# Nanobody mutations against a DUF1844 domain-containing protein

The target is a DUF1844 domain-containing protein from Myxococcota, and the sequence used here may be a single domain of it.

Target sequence: MAEQSVALGPVDFSTHVLSLASTALIAIGKMPAPDGEPHPVDLETGRHLIDVLGMLEVKTKGNLDEAESKLLGSLIYDLRVAFVDAQKTHGAT

The site combines a helical face, where leucines lie among serines, threonines and an aspartate, with a proline-containing loop and the extended N-terminal segment. The binder is a nanobody (VHH) of 115 residues.

Starting sequence: QLQLVESGGGLVQAGGSMRLSCAASFNLRYVTMGWHRQAPGKQRELVAKIIGDLTDYADSVKGRFTISRDNTKNTVYLQMNSLKVEDTAVYYCAAEFLAYGATYWGQGTQVTVSS

Structure prediction before any mutation:
């Protein structure tokens, strides 16, 4: 199966935060990368990306529509839970 | 492993309905998922996308097509109603990994709408 190179779609807030979330999940070993290659778990990168999302939540307060706010909040929650689990799996010993 | 598998295509009469499925090997909740189509001799075009719980549609399919997701099955659907001959195309499921500059595509499923 050939992977196609396609022009990036338009940038909007929801697609951007979703992209950061999936990248964090890939970094902490909870999602495969799109290149199909194994990647070592990188908890430091994952933590950084989760912190970026938290910073965005603060900076955008009062400026998101209901759907955007709900998405961002749910992503941050899911990522924090996934990160704690990844720490137990990969950070022990 | 990253895999997208479309199914549900085939032949249908104009005015009919059809549901396409796209099964993912990964948690598709955290990725922008979409359906695109390519008619013979035309460029591939976006039909519908789902971003978390948000949906967006091409003008040509609004009110007739519905994208949805079943997270328990890691599957995205495209419900196509009131089909027209102009909807004839190969339909592709897509996962957008924008931070990587990549879109991952399924193999496509043929939809043929006869008059």
């Amino acid at each position: 199966m050939a992977e196609q190179s396609v022009a990036l779609g338009p940038v909007d807030f929801s697609t951007h935060v979703l992209s950061l979330a999936s990248t964090a999940l890939i970094a902490i070993g909870k999602m495969p990368a799109p290149d199909g290659e194994p990647h070592p778990v990188d908890l430091e990168t994952g933590r950084h990306l989760i912190d970026v999302l938290g910073m965005l939540e603060v900076k955008t307060k009062g400026n998101l529509d209901e759907a955007e706010s709900k998405l961002l909040g749910s992503l941050i929650y899911d990522l924090r839970v996934a990160f704690v689990d990844a720490q137990k799996t990969h950070g022990a010993t | 492993q990253l895999q997208l598998v479309e199914s549900g295509g085939g032949l249908v009469q104009a005015g009919g309905s059809m549901r396409l499925s796209c099964a993912a090997s990964f948690n598709l909740r955290y990725v922008t998922m979409g359906w695109h189509r390519q008619a013979p001799g035309k460029q591939r075009e976006l039909v519908a996308k789902i971003i978390g719980d948000l949906t967006d549609y091409a003008d040509s399919v609004k009110g007739r097509f519905t994208i949805s997701r079943d997270n328990t099955k890691n599957t995205v659907y495209l419900q196509m109603n009131s089909l027209k001959v102009e909807d004839t195309a190969v339909y592709y499921c897509a996962a957008e990994f924008l931070a990587y500059g990549a879109t991952y595509w399924g193999q496509g499923t043929q939809v043929t709408v006869s008059s």

Numbering is sequential along each chain and follows no antibody scheme. All structures and binding effects described here are computed, not measured.

At the start, binder Y30 in CDR1 lies against target S22, L25, L75 and D78, while CDR2 reaches target S14 and T15. In CDR3, binder F97 and Y100 meet the loop around target P34. Each trial mutates the template, meaning the best design so far, and is compared with it.

## Trial 1: G52Y

With G52Y in CDR2, predicted affinity is much higher. The glycine only grazes target L18 and L71. Tyrosine rests against both, extends to target S74 and L75, and hydrogen-bonds to target D78. The ring probably covers exposed leucine surface while its hydroxyl suits the neighbouring carboxylate. Elsewhere, binder Y30 reaches target L18, binder K49 forms a salt bridge with target D12, and binder L2 gains a backbone hydrogen bond with target P34. This variant becomes the template.

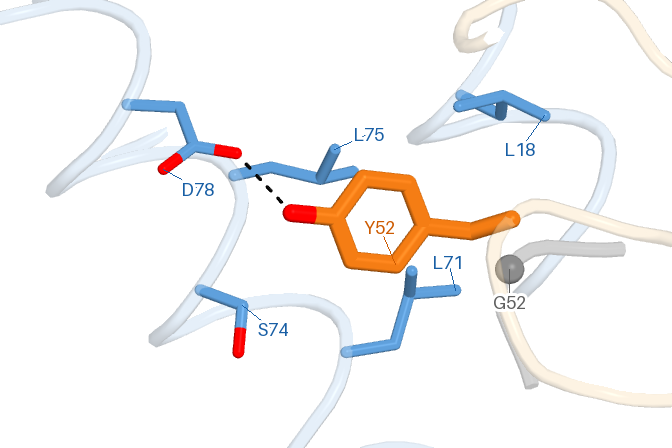
G52Y beside target L18, L71, S74, L75 and D78, with the old side chain gray, the new one orange and target residues blue. Dashes in these pictures mark polar contacts in a single prediction; some don't hold up in repeat predictions, and the text doesn't count them.

## Trial 2: Y30I

Y30I in CDR1 comes out far behind in the prediction. The tyrosine spans target L18, S22, L25 and L75 and hydrogen-bonds to target D78. The isoleucine variant cannot be placed reliably, so its contacts are unknown. A short, branched side chain plausibly lacks both the reach and the polar tip for this spot. The template stays.

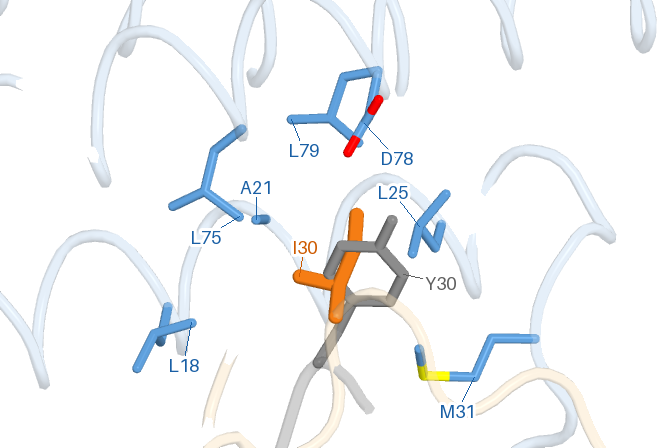
Y30I with target L18, L25, L75 and D78 among the surrounding residues.

## Trial 3: Y30F

Y30F makes the modelled interaction much weaker. Phenylalanine touches the same target residues as tyrosine but has no hydroxyl to offer target D78. The binder also shifts, and its L2 loses the backbone bond with target P34. Because only the hydroxyl is removed, the result suggests that a ring alone is insufficient and the bond to the aspartate matters. The template keeps Y30.

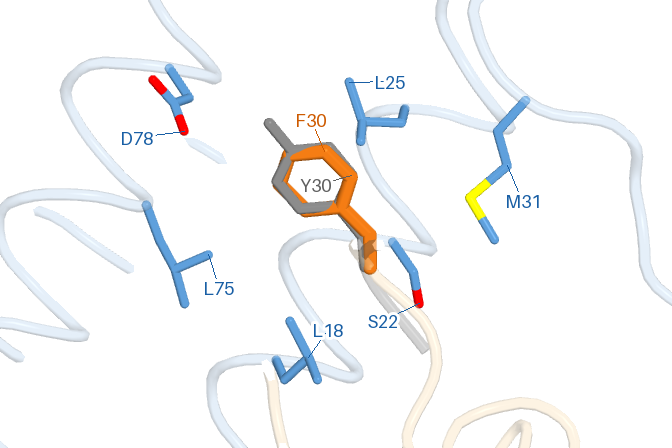
Y30F among target L18, S22, L25, M31, L75 and D78.

## Trial 4: L98Y

Predicted affinity is lower with L98Y in CDR3. Tyrosine keeps the leucine's contact with target S19 and adds target V11. However, binder L2 loses its backbone bond with target P34, binder F26 leaves target P32, and binder F97 leaves target M31. The larger ring may be accommodated at the expense of the hold on that loop. The mutation is dropped.

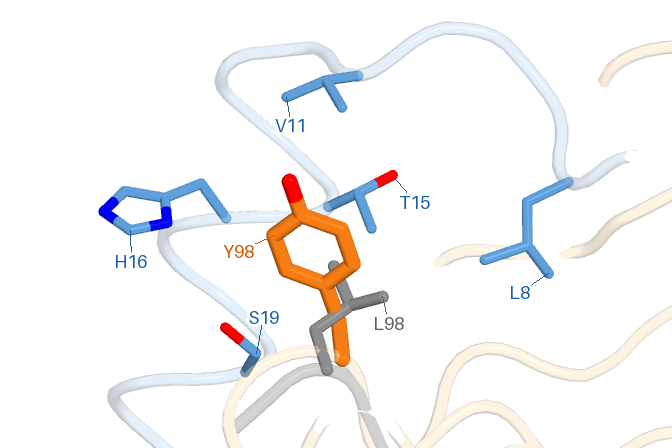
L98Y near target L8, V11, T15, H16 and S19.

## Trial 5: L54S

The modelled interaction gets much weaker with L54S in CDR2. Leucine sits against target A67, which serine hardly reaches. The pose moves, separating binder Y52 from target L18 and binder L98 from target S19. Although the leucine's own contact is modest, its nonpolar bulk may help seat CDR2 on the helices. The template is unchanged.

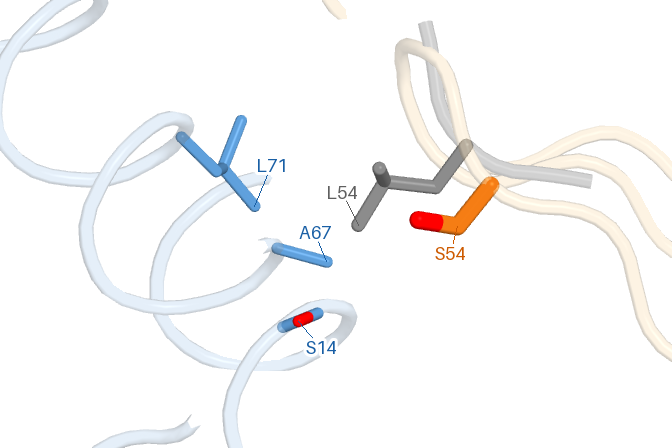
L54S next to target S14, A67 and L71.

## Trial 6: Y30H and F97Y

Together, Y30H in CDR1 and F97Y in CDR3 come out behind in the prediction. Histidine preserves the hydrogen bond to target D78 but gives up target S22 and L75. Binder Y97 retains target M31 and P34 and adds target I26. The setback is smaller than with Y30F, which fits a role for the hydrogen bond, though the two mutations cannot be separated here. Neither is kept.

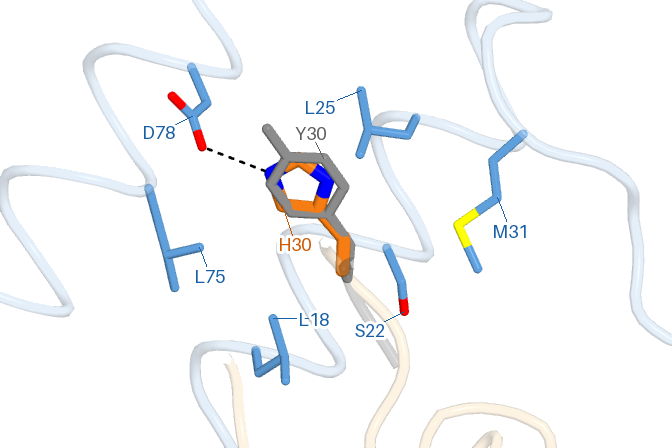
Y30H with target L18, S22, L25, M31, L75 and D78.

## Trial 7: F26Y and T32P

F26Y and T32P, both in CDR1, give higher predicted affinity. Binder Y26 stays against target P32 and hydrogen-bonds to its backbone, while losing contact with target P34. At binder position 32, threonine only skims target T15 and L18, whereas proline settles against both. Proline may also stiffen CDR1 in a suitable shape. This trial alone cannot assign the credit, and both mutations enter the template.

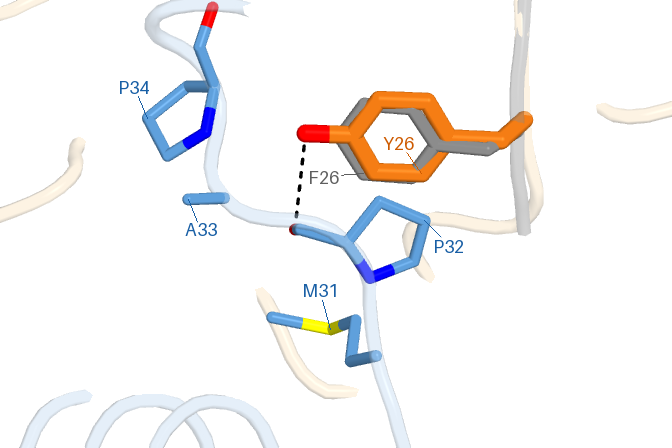
F26Y beside target M31, P32, A33 and P34.

## Trial 8: Y26F

The reversion Y26F leaves predicted affinity about the same. Phenylalanine loses the hydrogen bond to the backbone of target P32 but still touches that residue and regains target P34. This hydroxyl therefore appears dispensable, pointing to T32P as the likely source of the gain in trial 7. The template retains Y26.

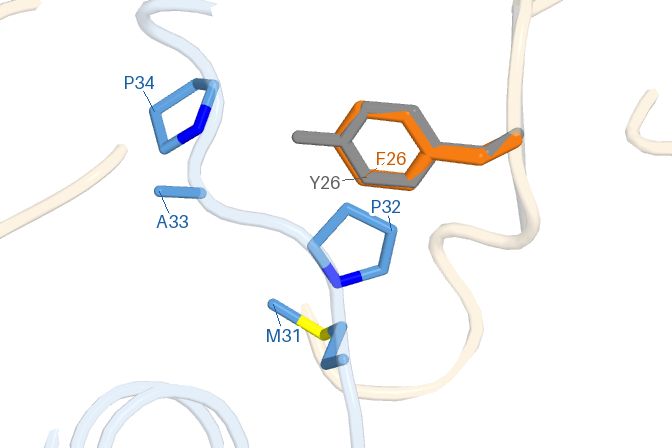
Y26F at the target loop from M31 to P34.

## Trial 9: A99M

A99M in CDR3 comes out about level in the prediction. Alanine contacts target T23, and methionine extends to target S19 and L20 as well. The added contact brings no clear benefit, perhaps because ordering a flexible side chain has a cost. Alanine stays in the template.

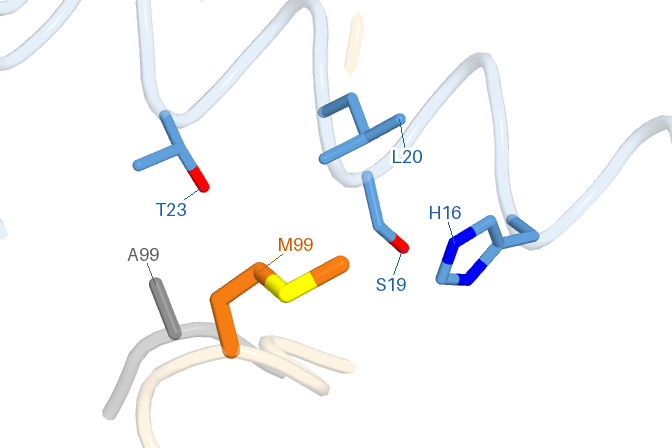
A99M alongside target H16, S19, L20 and T23.

## Trial 10: P32Y and Y104L

With P32Y in CDR1 and Y104L in CDR3, predicted affinity is far lower. In the template, binder P32 fits against target T15 and L18, and binder Y104 against target A2 and P34. The variant has no dependable modelled arrangement to compare. Crowding at the helix or loss of the CDR3 ring could each be responsible. Both mutations are discarded.

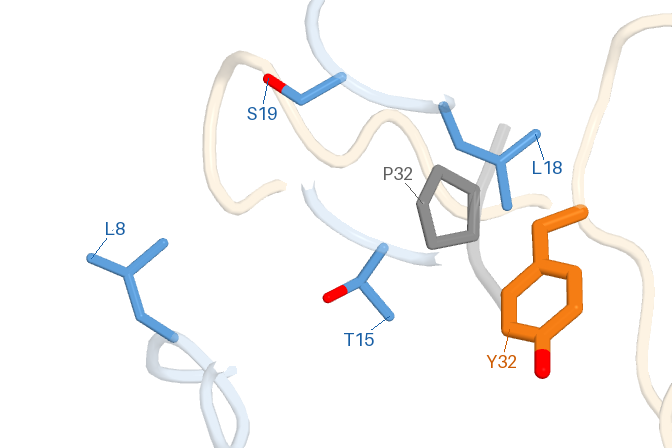
Binder P32Y near target L8, T15, L18 and S19.

## Trial 11: Y26L and T103S

The modelled interaction gets weaker when Y26L in CDR1 is paired with T103S in CDR3. Leucine still touches target P32 but forms no hydrogen bond to it. Binder T103 only brushes target S5, V6 and A7, while S103 makes a backbone hydrogen bond with target E3. Binder V31 also loses target M31. Given trial 8, the missing ring is a likelier cause than the missing hydroxyl, but T103S may contribute too. The template stands.

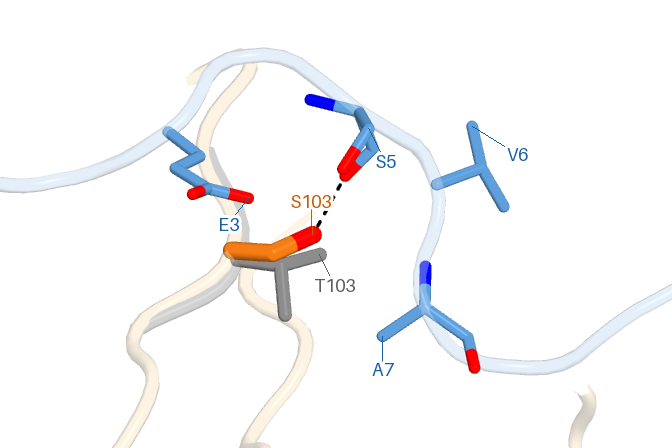
T103S beside target E3, S5, V6 and A7.

## Trial 12: A102T

A102T in CDR3 leaves the modelled interaction essentially unchanged. Alanine lies at the fringe of target Q4 and S5, and threonine finds no lasting contact. This side chain seems to contribute little to the interface, and the mutation is not carried forward.

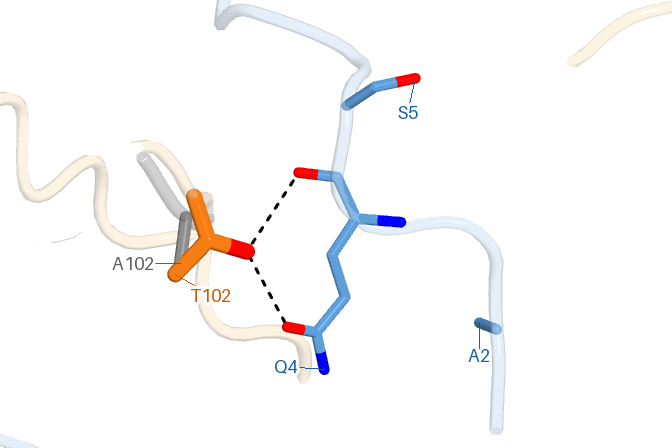
A102T with target A2, Q4 and S5.

## Trial 13: E96L

E96L in CDR3 comes out ahead in the prediction. Glutamate lies against target L8, while leucine contacts both V6 and L8 of the target. A hydrocarbon side chain probably suits this nonpolar stretch better, since it avoids the cost of partly shielding a charge from water. E96L joins the template.

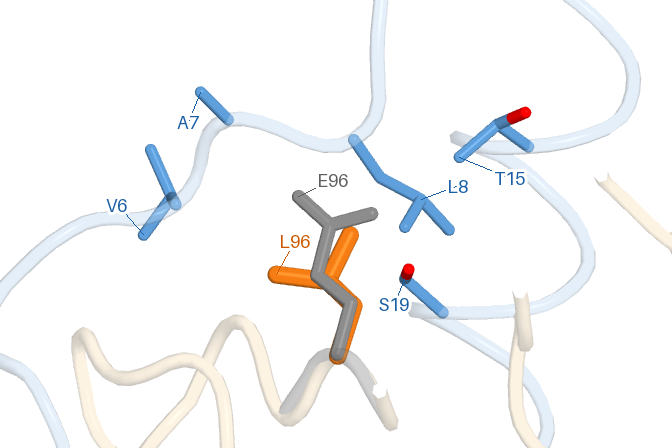
E96L among target V6, A7, L8, T15 and S19.

## Trial 14: G101L

Predicted affinity hardly moves with G101L in CDR3. Like glycine, leucine makes only glancing contact with target E3 through V6. The extra nonpolar bulk apparently finds no surface to cover, and the template keeps glycine.

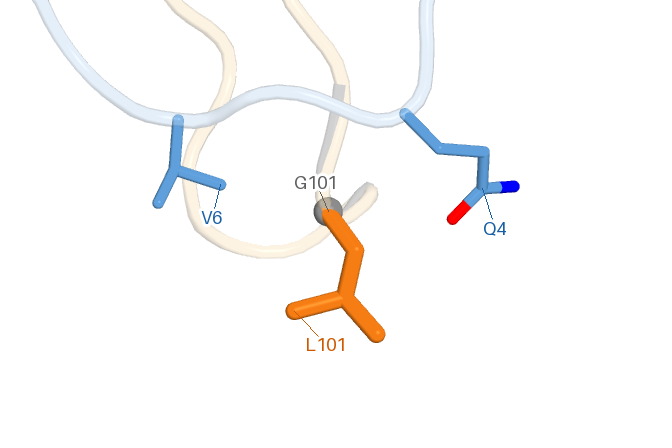
G101L near target Q4 and V6.

## Trial 15: A102N

A102N roughly ties with the template in the prediction. Alanine makes marginal contact with target E3, S5 and V6, and asparagine has no consistent partner. Nearby, binder Y100 trades target D35 for H39, and binder A99 leaves target T23. As with threonine, the position appears tolerant. The mutation is not retained.

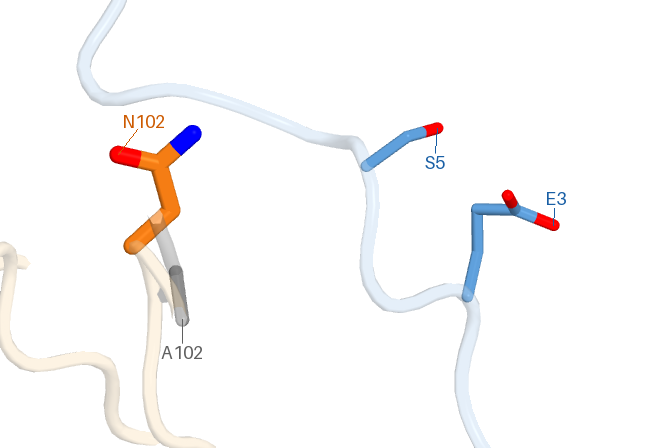
A102N beside target E3 and S5.

## Trial 16: Y26R and L96V

Y26R in CDR1 and L96V in CDR3 together lower predicted affinity. Arginine stays against target P32, but its hydrogen bond goes to the backbone of target A33 instead. The shorter valine keeps target L8 and loses target V6. Binder F97 and Y100 also lose target I26 and D35, respectively. Either mutation could account for the decline, and neither is kept.

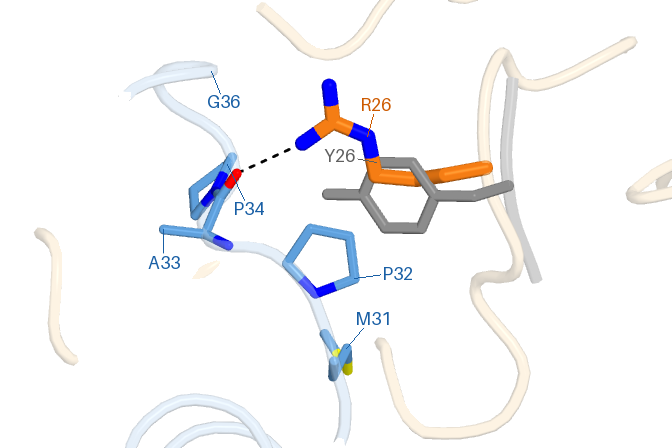
Y26R beside target M31, P32, A33, P34 and G36.

## The resulting design

The best design overall is the template from trial 13, carrying F26Y, T32P, G52Y and E96L. Its predicted affinity is much higher than that of the start, and its interface is modelled with confidence.

Final sequence: QLQLVESGGGLVQAGGSMRLSCAASYNLRYVPMGWHRQAPGKQRELVAKIIYDLTDYADSVKGRFTISRDNTKNTVYLQMNSLKVEDTAVYYCAALFLAYGATYWGQGTQVTVSS

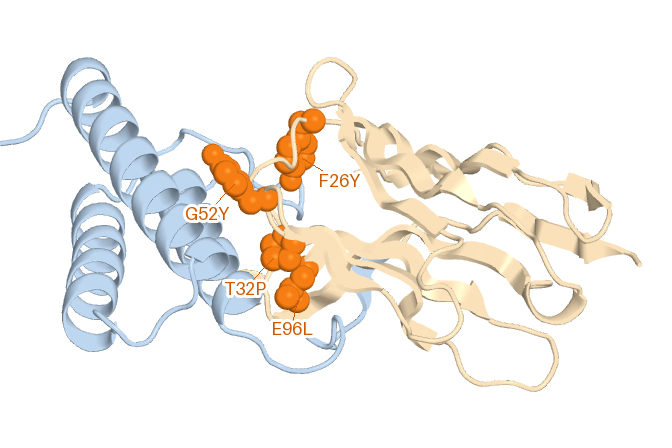
The whole final complex, with the target pale blue, the binder pale orange and the side chains that differ from the start as orange spheres.

## What this target wants from a binder

The predictions favor tyrosines at binder positions 30 and 52. Each lays a ring against the target's helical leucines and hydrogen-bonds to target D78. Around them, the favored side chains are nonpolar: binder L54 against target A67, binder L96 against target V6 and L8, and probably binder P32 against target T15 and L18. At binder position 26, tyrosine and phenylalanine serve about equally against the target's proline-containing loop.

The predictions argue against removing the hydroxyl of binder Y30, shrinking binder L54 to serine, enlarging binder L98 to tyrosine, or placing glutamate at binder position 96. Nonaromatic residues at binder position 26 and tyrosine at binder position 32 also look unfavorable, although they appear only in paired mutations. The larger side chains tried at binder positions 99, 101 and 102 make little predicted difference, so added bulk seems to help only where it meets a chemically matching surface.